Shaping a minibinder against a bacterial phosphatase

An arginine juts from a helix near the end of this target's chain, a turn along from a leucine and a methionine, putting positive charge beside an oily patch. The target was a phosphotyrosine protein phosphatase from a Verrucomicrobiota bacterium, possibly one domain of it, and the binder was an 81-residue helical miniprotein. All structures and binding effects here were computed, and none was tested experimentally.

Target sequence: MRKVRDILKILFVCIKNASRSPMAEAMLKMSAKRGIQVCSAGIKPGKEVNEQAVKAMREIGCDLSGHKPRHISAFSNIKFDYVAKMDVPDLGDMVIAKWIADWDIPDPAQGGAAEYRKIRQMIVAKIQTELPRLLMQQRKKKRA

Starting binder: SMSKEEQLRELVDKSLEAIENDDDEESTIEEGLDALEGIGLDRKTENNVLRILFINIFEGPDPLEEAKSFAEQAYEAFAAQ

Modelled complex:
Amino acid sequence: MRKVRDILKILFVCIKNASRSPMAEAMLKMSAKRGIQVCSAGIKPGKEVNEQAVKAMREIGCDLSGHKPRHISAFSNIKFDYVAKMDVPDLGDMVIAKWIADWDIPDPAQGGAAEYRKIRQMIVAKIQTELPRLLMQQRKKKRA
Amino acid sequence: SMSKEEQLRELVDKSLEAIENDDDEESTIEEGLDALEGIGLDRKTENNVLRILFINIFEGPDPLEEAKSFAEQAYEAFAAQ
Repeated sequence: MRKVRDILKILFVCIKNASRSPMAEAMLKMSAKRGIQVCSAGIKPGKEVNEQAVKAMREIGCDLSGHKPRHISAFSNIKFDYVAKMDVPDLGDMVIAKWIADWDIPDPAQGGAAEYRKIRQMIVAKIQTELPRLLMQQRKKKRA
Repeated sequence: SMSKEEQLRELVDKSLEAIENDDDEESTIEEGLDALEGIGLDRKTENNVLRILFINIFEGPDPLEEAKSFAEQAYEAFAAQ
């Protein structure tokens, strides 16, 4: 009999869903091979993905140019295991989540290539450090 | 009773062996997490061991080589205590 694995549902949220959160979504999708579903959203979505974000992600083999910013309400019917906020105020009732964390990732705004690469590196560091700790803590709660 | 260093090295060795054998069973990960908690390591050392234990979720095409790099970083962090 085939064992069905638990799927972790992860949401990245920033203000516009035009740089930080779609970059994080893409990075986790590139590295995660099993057991994770990833989304990203904004609380005030922009019209299109930021050109500097597209360029920064292309440098590491990811094409973000097709990303369309989405409002967080598009995911109101999903219970997420983990939501990472990226310099965003309290989400209140906008999301259903077991865990909500602040990833201290500032808005690169009108920054150039160097600022967007810095943000990319900050997001990588957060994924590599915080997500394994989340997975450890989630397993402990399941067994309590 | 084993020292913290001995426990760390044993855990890392077992974890690298599991990766080398392509063992990604949940019970193997759970055993590693229990052992890690029992040692009581500092946060930086622990973070690197966690990266090894969860290598198959976050890492690229050569998970064993990546995990060996995290093992070296764990030993460096431990030695810096």

That arginine was R139. The binder faced it with acids on helix 2, while helix 3 lay along the target's P132, L135 and M136. Each mutant was built on and compared with the best design so far, the incumbent.

Introducing D to N at position 24 and F to V at position 54 decreased the binder's predicted affinity. Loop residue D24 had formed salt bridges with the target's R5 and R34, and F54 had covered its P132, L135 and R139. The mutant had no reliable pose, and either the lost charge or the lost ring could have been responsible.

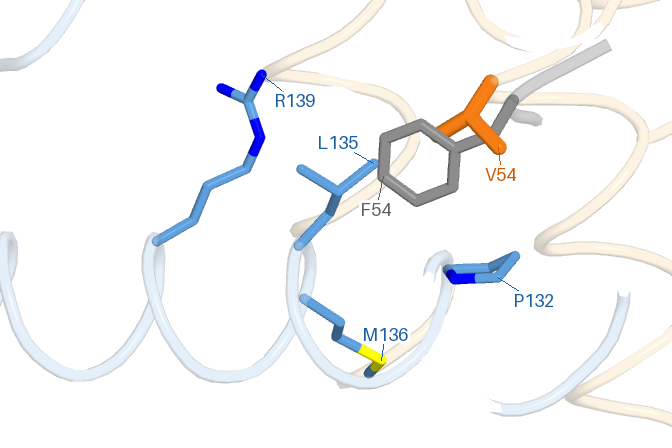
F to V at position 54 near target P132, L135, M136 and R139, with the old side chain gray, the new one orange and target residues blue. Only one of the repeated predictions is pictured each time, with dashes for its possible hydrogen bonds; a bond that most other predictions lack is treated as absent in the text.

Changing N to L at position 56 and E to A at position 59 greatly strengthened predicted binding. Both helix 3 residues had only grazed the target, and neither replacement did more. The binder shifted, however, pairing its D24 with target K33 and its E26 and E30 with target R5. The gain may have come from that repositioning. This mutant became the incumbent.

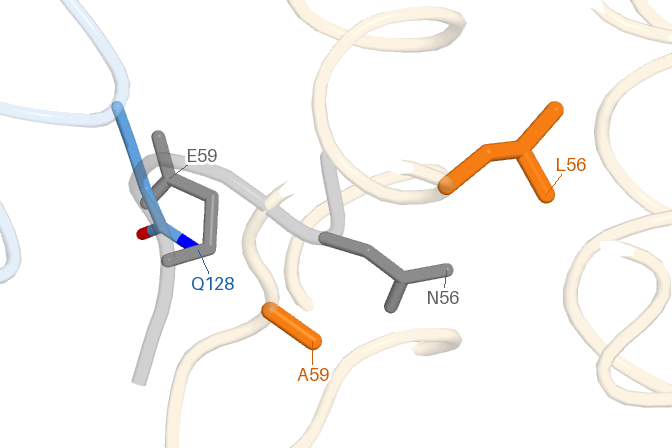
E to A at position 59 and N to L at position 56, with target Q128 and the old binder overlaid on the new pose.

The modeled effect of E to K at position 26 with L to G at position 33 was strongly detrimental. On helix 2, E26 had paired with target R5, and L33 had rested against target L135 and R139. In the shifted pose, both replacements merely brushed the target. Lysine probably suited this basic surface poorly, and glycine offered no side chain to pack.

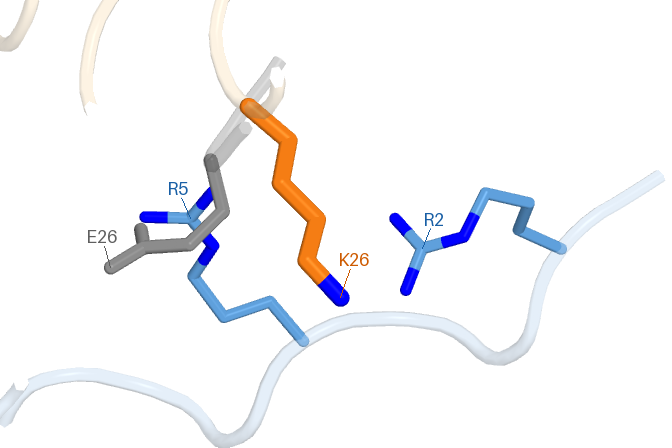
E to K at position 26 near target R2 and R5, with the old binder overlaid on the new pose.

With L to Y at position 33 and R to E at position 43, predicted binding diminished sharply. The tyrosine kept target R139 but traded L135 for M136, and the binder's E30 lost its bridge to target R5. Glutamate at 43 removed a like-charge encounter with target R133, yet formed no salt bridge in its place.

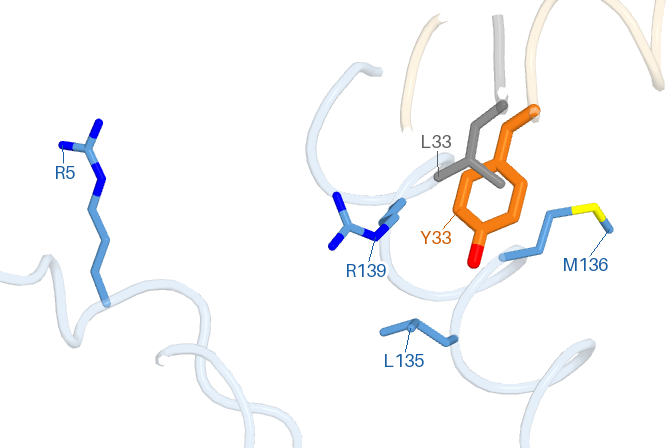
L to Y at position 33 among target R5, L135, M136 and R139.

Basically, R to K at position 43 and F to L at position 70 pushed computed binding far downward. The lysine made no lasting contact, and the leucine on helix 4 gave up the ring's packing against target T129. The binder's R51 also lost its hydrogen bond to that threonine's backbone, so the pair may have loosened this edge of the interface.

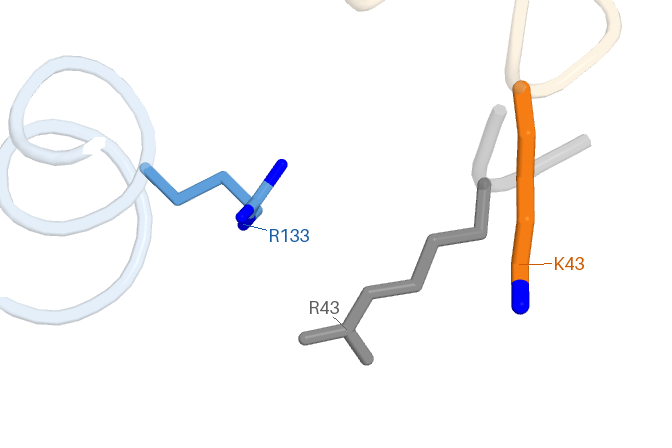
R to K at position 43 near target R133.

Introducing D to N at position 24 and L to E at position 33 lowered predicted affinity. The asparagine exchanged a salt bridge to target K33 for hydrogen bonds with target R2 and R5. The glutamate paired with target R139 and R143, but the binder moved, and its E30 and D34 lost their bridges to R139. The new acid seemed to displace its neighbors.

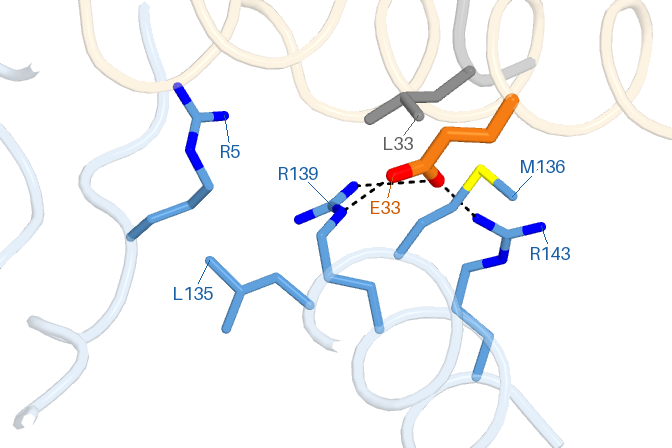
L to E at position 33 among target R5, L135, M136, R139 and R143.

Changing K to E at position 44 and L to Y at position 50 greatly weakened modeled binding. Position 44 had no stable contact either way. L50, on helix 3, had nestled against target P132, R133 and M136. Tyrosine lost R133, and the binder's L33 and L36 lost packing too, suggesting that the larger ring fitted poorly.

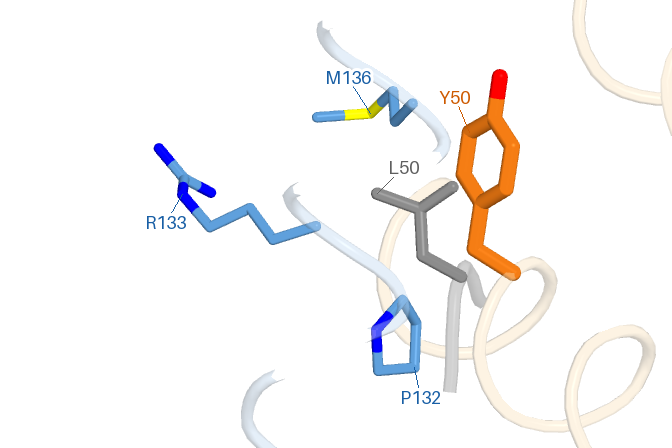
L to Y at position 50 beside target P132, R133 and M136.

The predicted effect of D to Y at position 34 with F to Q at position 54 was very unfavorable. The binder's D34 had bridged target R139 and R143, while F54 had sat among target I127, L131, P132 and L135. No dependable pose emerged, plausibly because the pair removed an acid from a basic patch and put a polar group in an oily one.

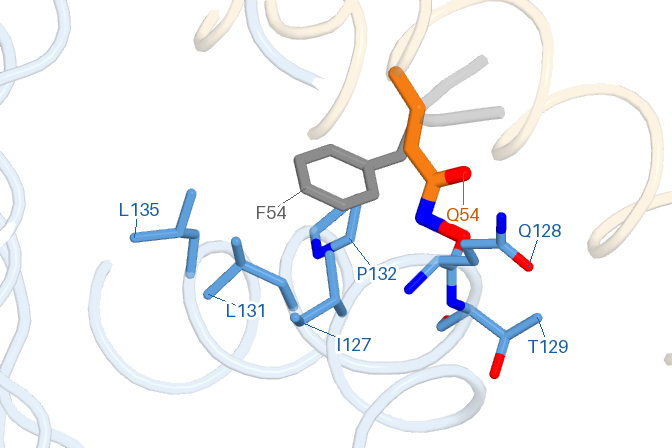
F to Q at position 54 among target I127, Q128, T129, L131, P132 and L135.

In the mutant with E to A at position 30, computed binding diminished. The glutamate had linked target R5 and R139, whereas alanine only skimmed R139. The binder's E26 lost its bridge to R5 as well. As a lone substitution, this gave direct support for an acid at position 30.

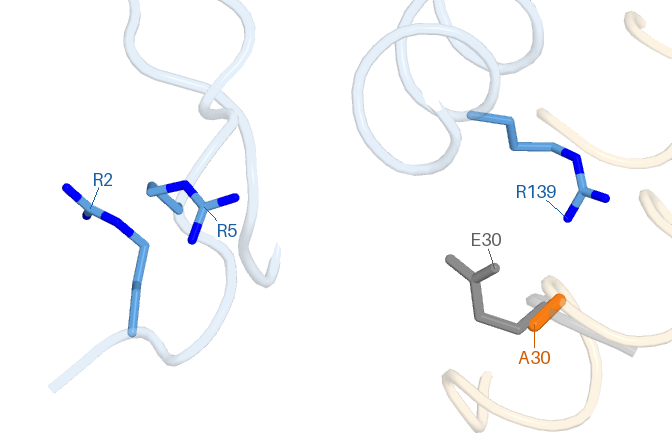
E to A at position 30 near target R2, R5 and R139.

Basically, R to E at position 51 and F to Y at position 58 drove predicted binding steeply down. R51 had lain against target T129 and P132, hydrogen bonding to the threonine's backbone. F58 had occupied a pocket including target M27, L28, V124 and I127. The mutant could not be placed reliably. Glutamate cannot donate that hydrogen bond, and the pocket may not have tolerated a hydroxyl.

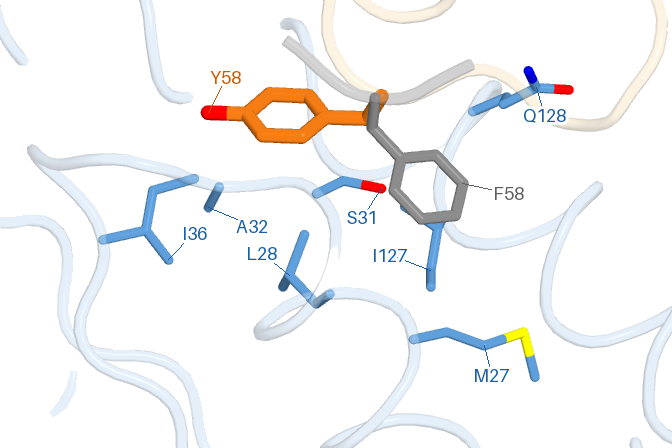
F to Y at position 58 among target M27, L28, S31, A32, I36, I127 and Q128, with the mutant overlaid on the earlier pose.

Introducing F to L at position 58 and G to V at position 60 greatly decreased expected affinity. Of the phenylalanine's target partners, leucine retained only S31. The loop glycine had lightly touched target V124 and Q128, and valine held neither. An underfilled pocket was a plausible cause, though valine may also have strained the loop.

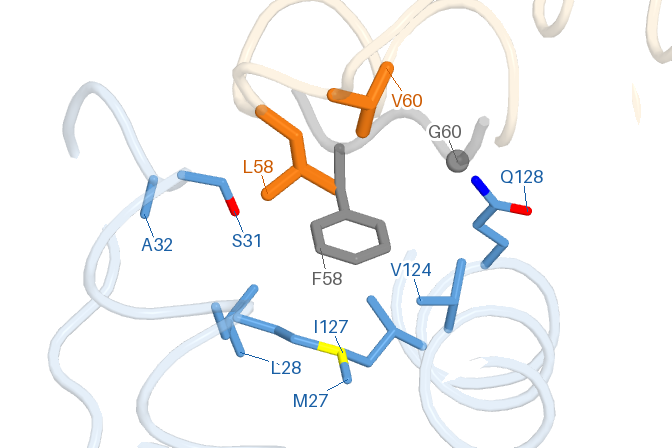
F to L at position 58 and G to V at position 60 near target M27, L28, S31, A32, V124, I127 and Q128.

Changing E to S at position 25 strengthened predicted binding. Neither residue at this loop position made lasting contact with the target, so the contacts did not explain the gain. The serine was carried forward in the new incumbent.

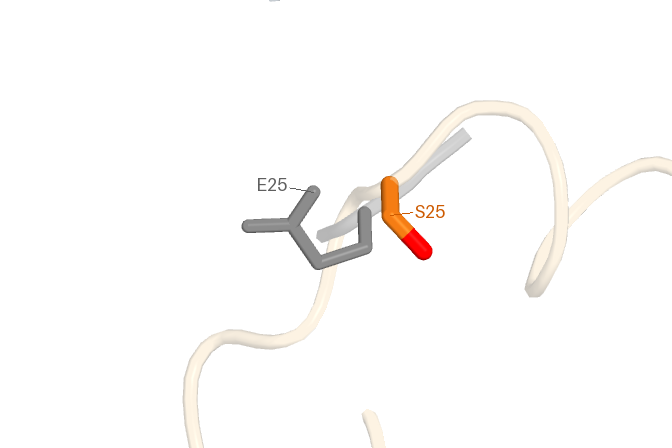
E to S at position 25, with no target residue near enough to draw.

The modeled effect of L to A at position 33 with I to L at position 57 was severely detrimental. Both original side chains had leaned on target L135, and the binder's L33 had also met target R139. The mutant found no convincing pose. Shrinking one and reshaping the other may have spoiled their shared fit around L135.

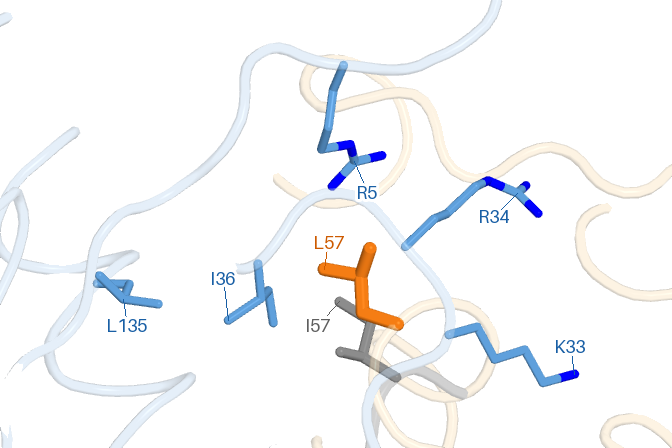
I to L at position 57 near target R5, K33, R34, I36 and L135.

With L to V at position 50 and E to Y at position 66, predicted binding fell sharply. Valine kept target P132 and M136 and gained L135 but, like tyrosine before it, lost R133. On helix 4, a hydrogen bond from E66 to target Q128 gave way to simple packing. Either loss could have mattered.

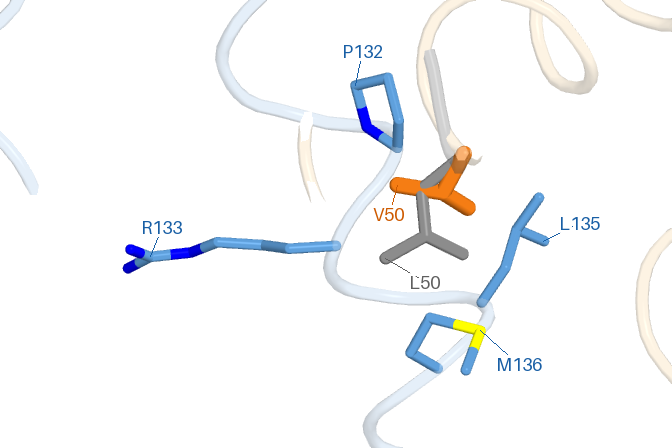
L to V at position 50 beside target P132, R133, L135 and M136.

Basically, F to Y at position 54 and F to M at position 58 sent computed binding far lower. F54 had covered target L131, P132 and L135, and F58 had filled the pocket by target L28 and I127. No trustworthy pose remained. Both substitutions look conservative, but an added hydroxyl and a flexible chain may have been poor stand-ins for flat, nonpolar rings.

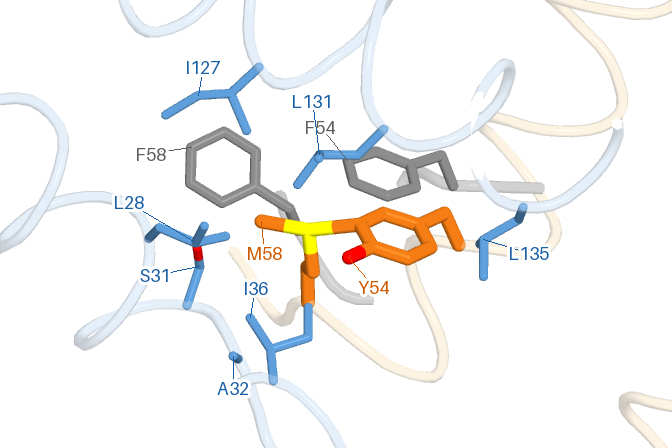
F to M at position 58 and F to Y at position 54 among target L28, S31, A32, I36, I127, L131 and L135.

Introducing E to Q at position 37 and D to E at position 62 greatly increased predicted affinity. On helix 2, glutamine gave up a salt bridge to target R139, kept M136 and added packing on K140. The loop glutamate at 62 only grazed target K33. The binder shifted, and its D22 and D24 paired with target R34. Neither substitution could be credited alone, and both entered the new incumbent.

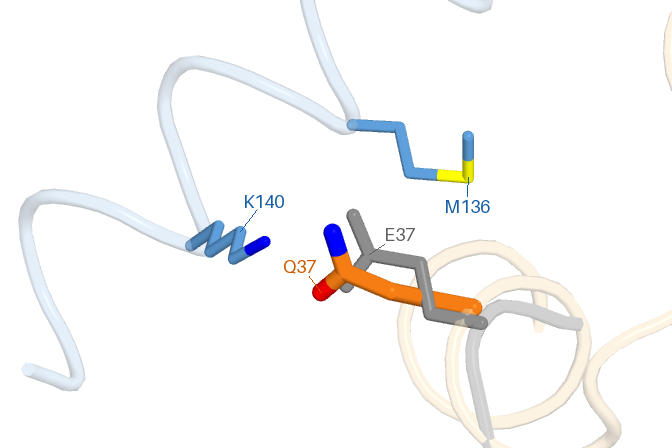
E to Q at position 37 beside target M136 and K140, with the old binder overlaid on the new pose.

Changing I to L at position 29 left modeled binding about the same. Both isomers rested on target V4 from helix 2, and leucine also reached target R5, to no clear benefit. The incumbent kept its isoleucine.

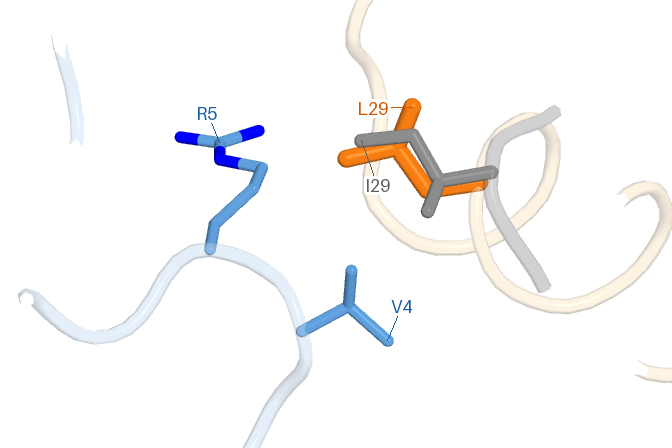
I to L at position 29 beside target V4 and R5.

The predicted effect of Q to Y at position 37 with F to V at position 54 was strongly detrimental. Q37 had lain against target M136 and K140, and F54 had by now settled among target L28, S31, I127, Q128 and P132. As with every replacement of F54, the pose was unreliable. Valine was probably too small, although the tyrosine may have contributed.

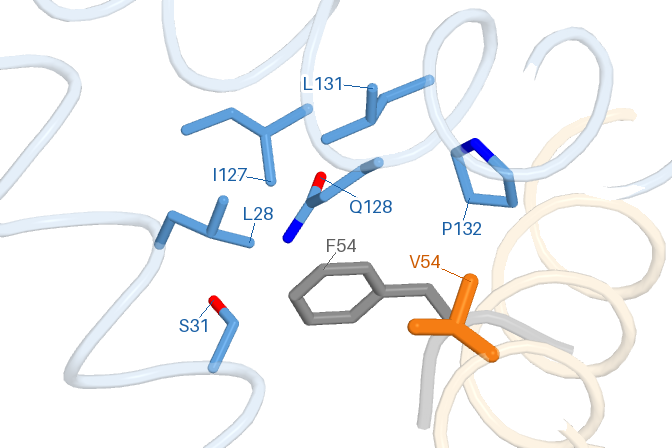
F to V at position 54 among target L28, S31, I127, Q128, L131 and P132.

In the mutant with E to D at position 30 and Q to E at position 37, expected binding diminished greatly. The shorter acid at 30 left target V4 and R139 to pair with R5 and R34, while the restored E37 bridged to R139. The binder moved, and its D22 and D24 lost target R34. Where the acids sat apparently mattered more than adding another.

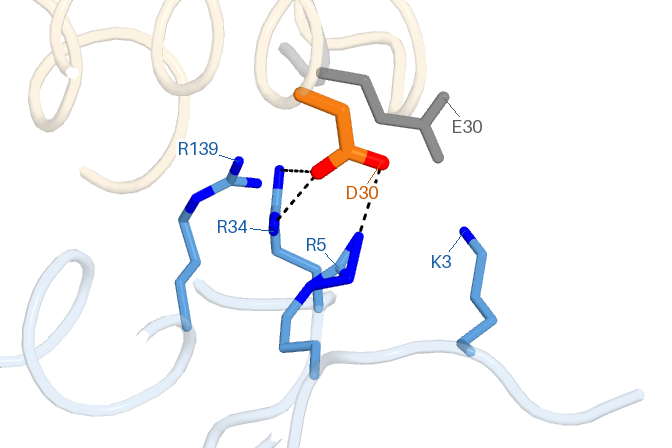
E to D at position 30 near target K3, R5, R34 and R139, with the old binder overlaid on the new pose.

The best design therefore carried S25, Q37, L56, A59 and E62. It had a confidently modeled interface and was predicted to bind far better than the start.

Final binder: SMSKEEQLRELVDKSLEAIENDDDSESTIEEGLDALQGIGLDRKTENNVLRILFILIFAGPEPLEEAKSFAEQAYEAFAAQ

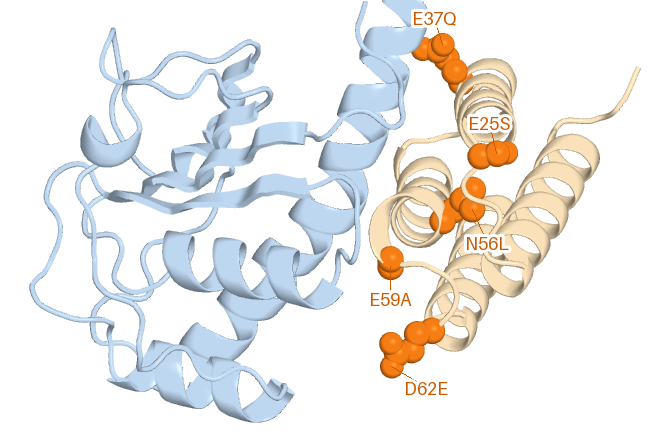
The final complex, with the target pale blue, the binder pale orange and side chains that differ from the start as orange spheres.

For this target, the predictions favored a nonpolar center edged with acids. The center called for phenylalanine at binder position 54, against target L28, I127 and P132, and at 58, which ended up against target L8, I36, L131 and L135. Leucines at binder positions 33 and 50 suited the helix running from target P132 to R139, with I57 also meeting target L135. Smaller, larger or more polar replacements at 33, 50, 54 and 58 all fared worse, though always alongside a second substitution.

Around the edge, the models favored the binder's E30 and D34 facing target R139, its D22 and D24 facing target R34, and a neutral Q37 beside target M136 and K140. Binder R51, E66 and F70 lined the stretch around target Q128, and position 29 accepted either isoleucine or leucine. The predictions argued against disturbing the two central rings, stripping the acid from position 30, or adding acids that compete for an arginine already paired.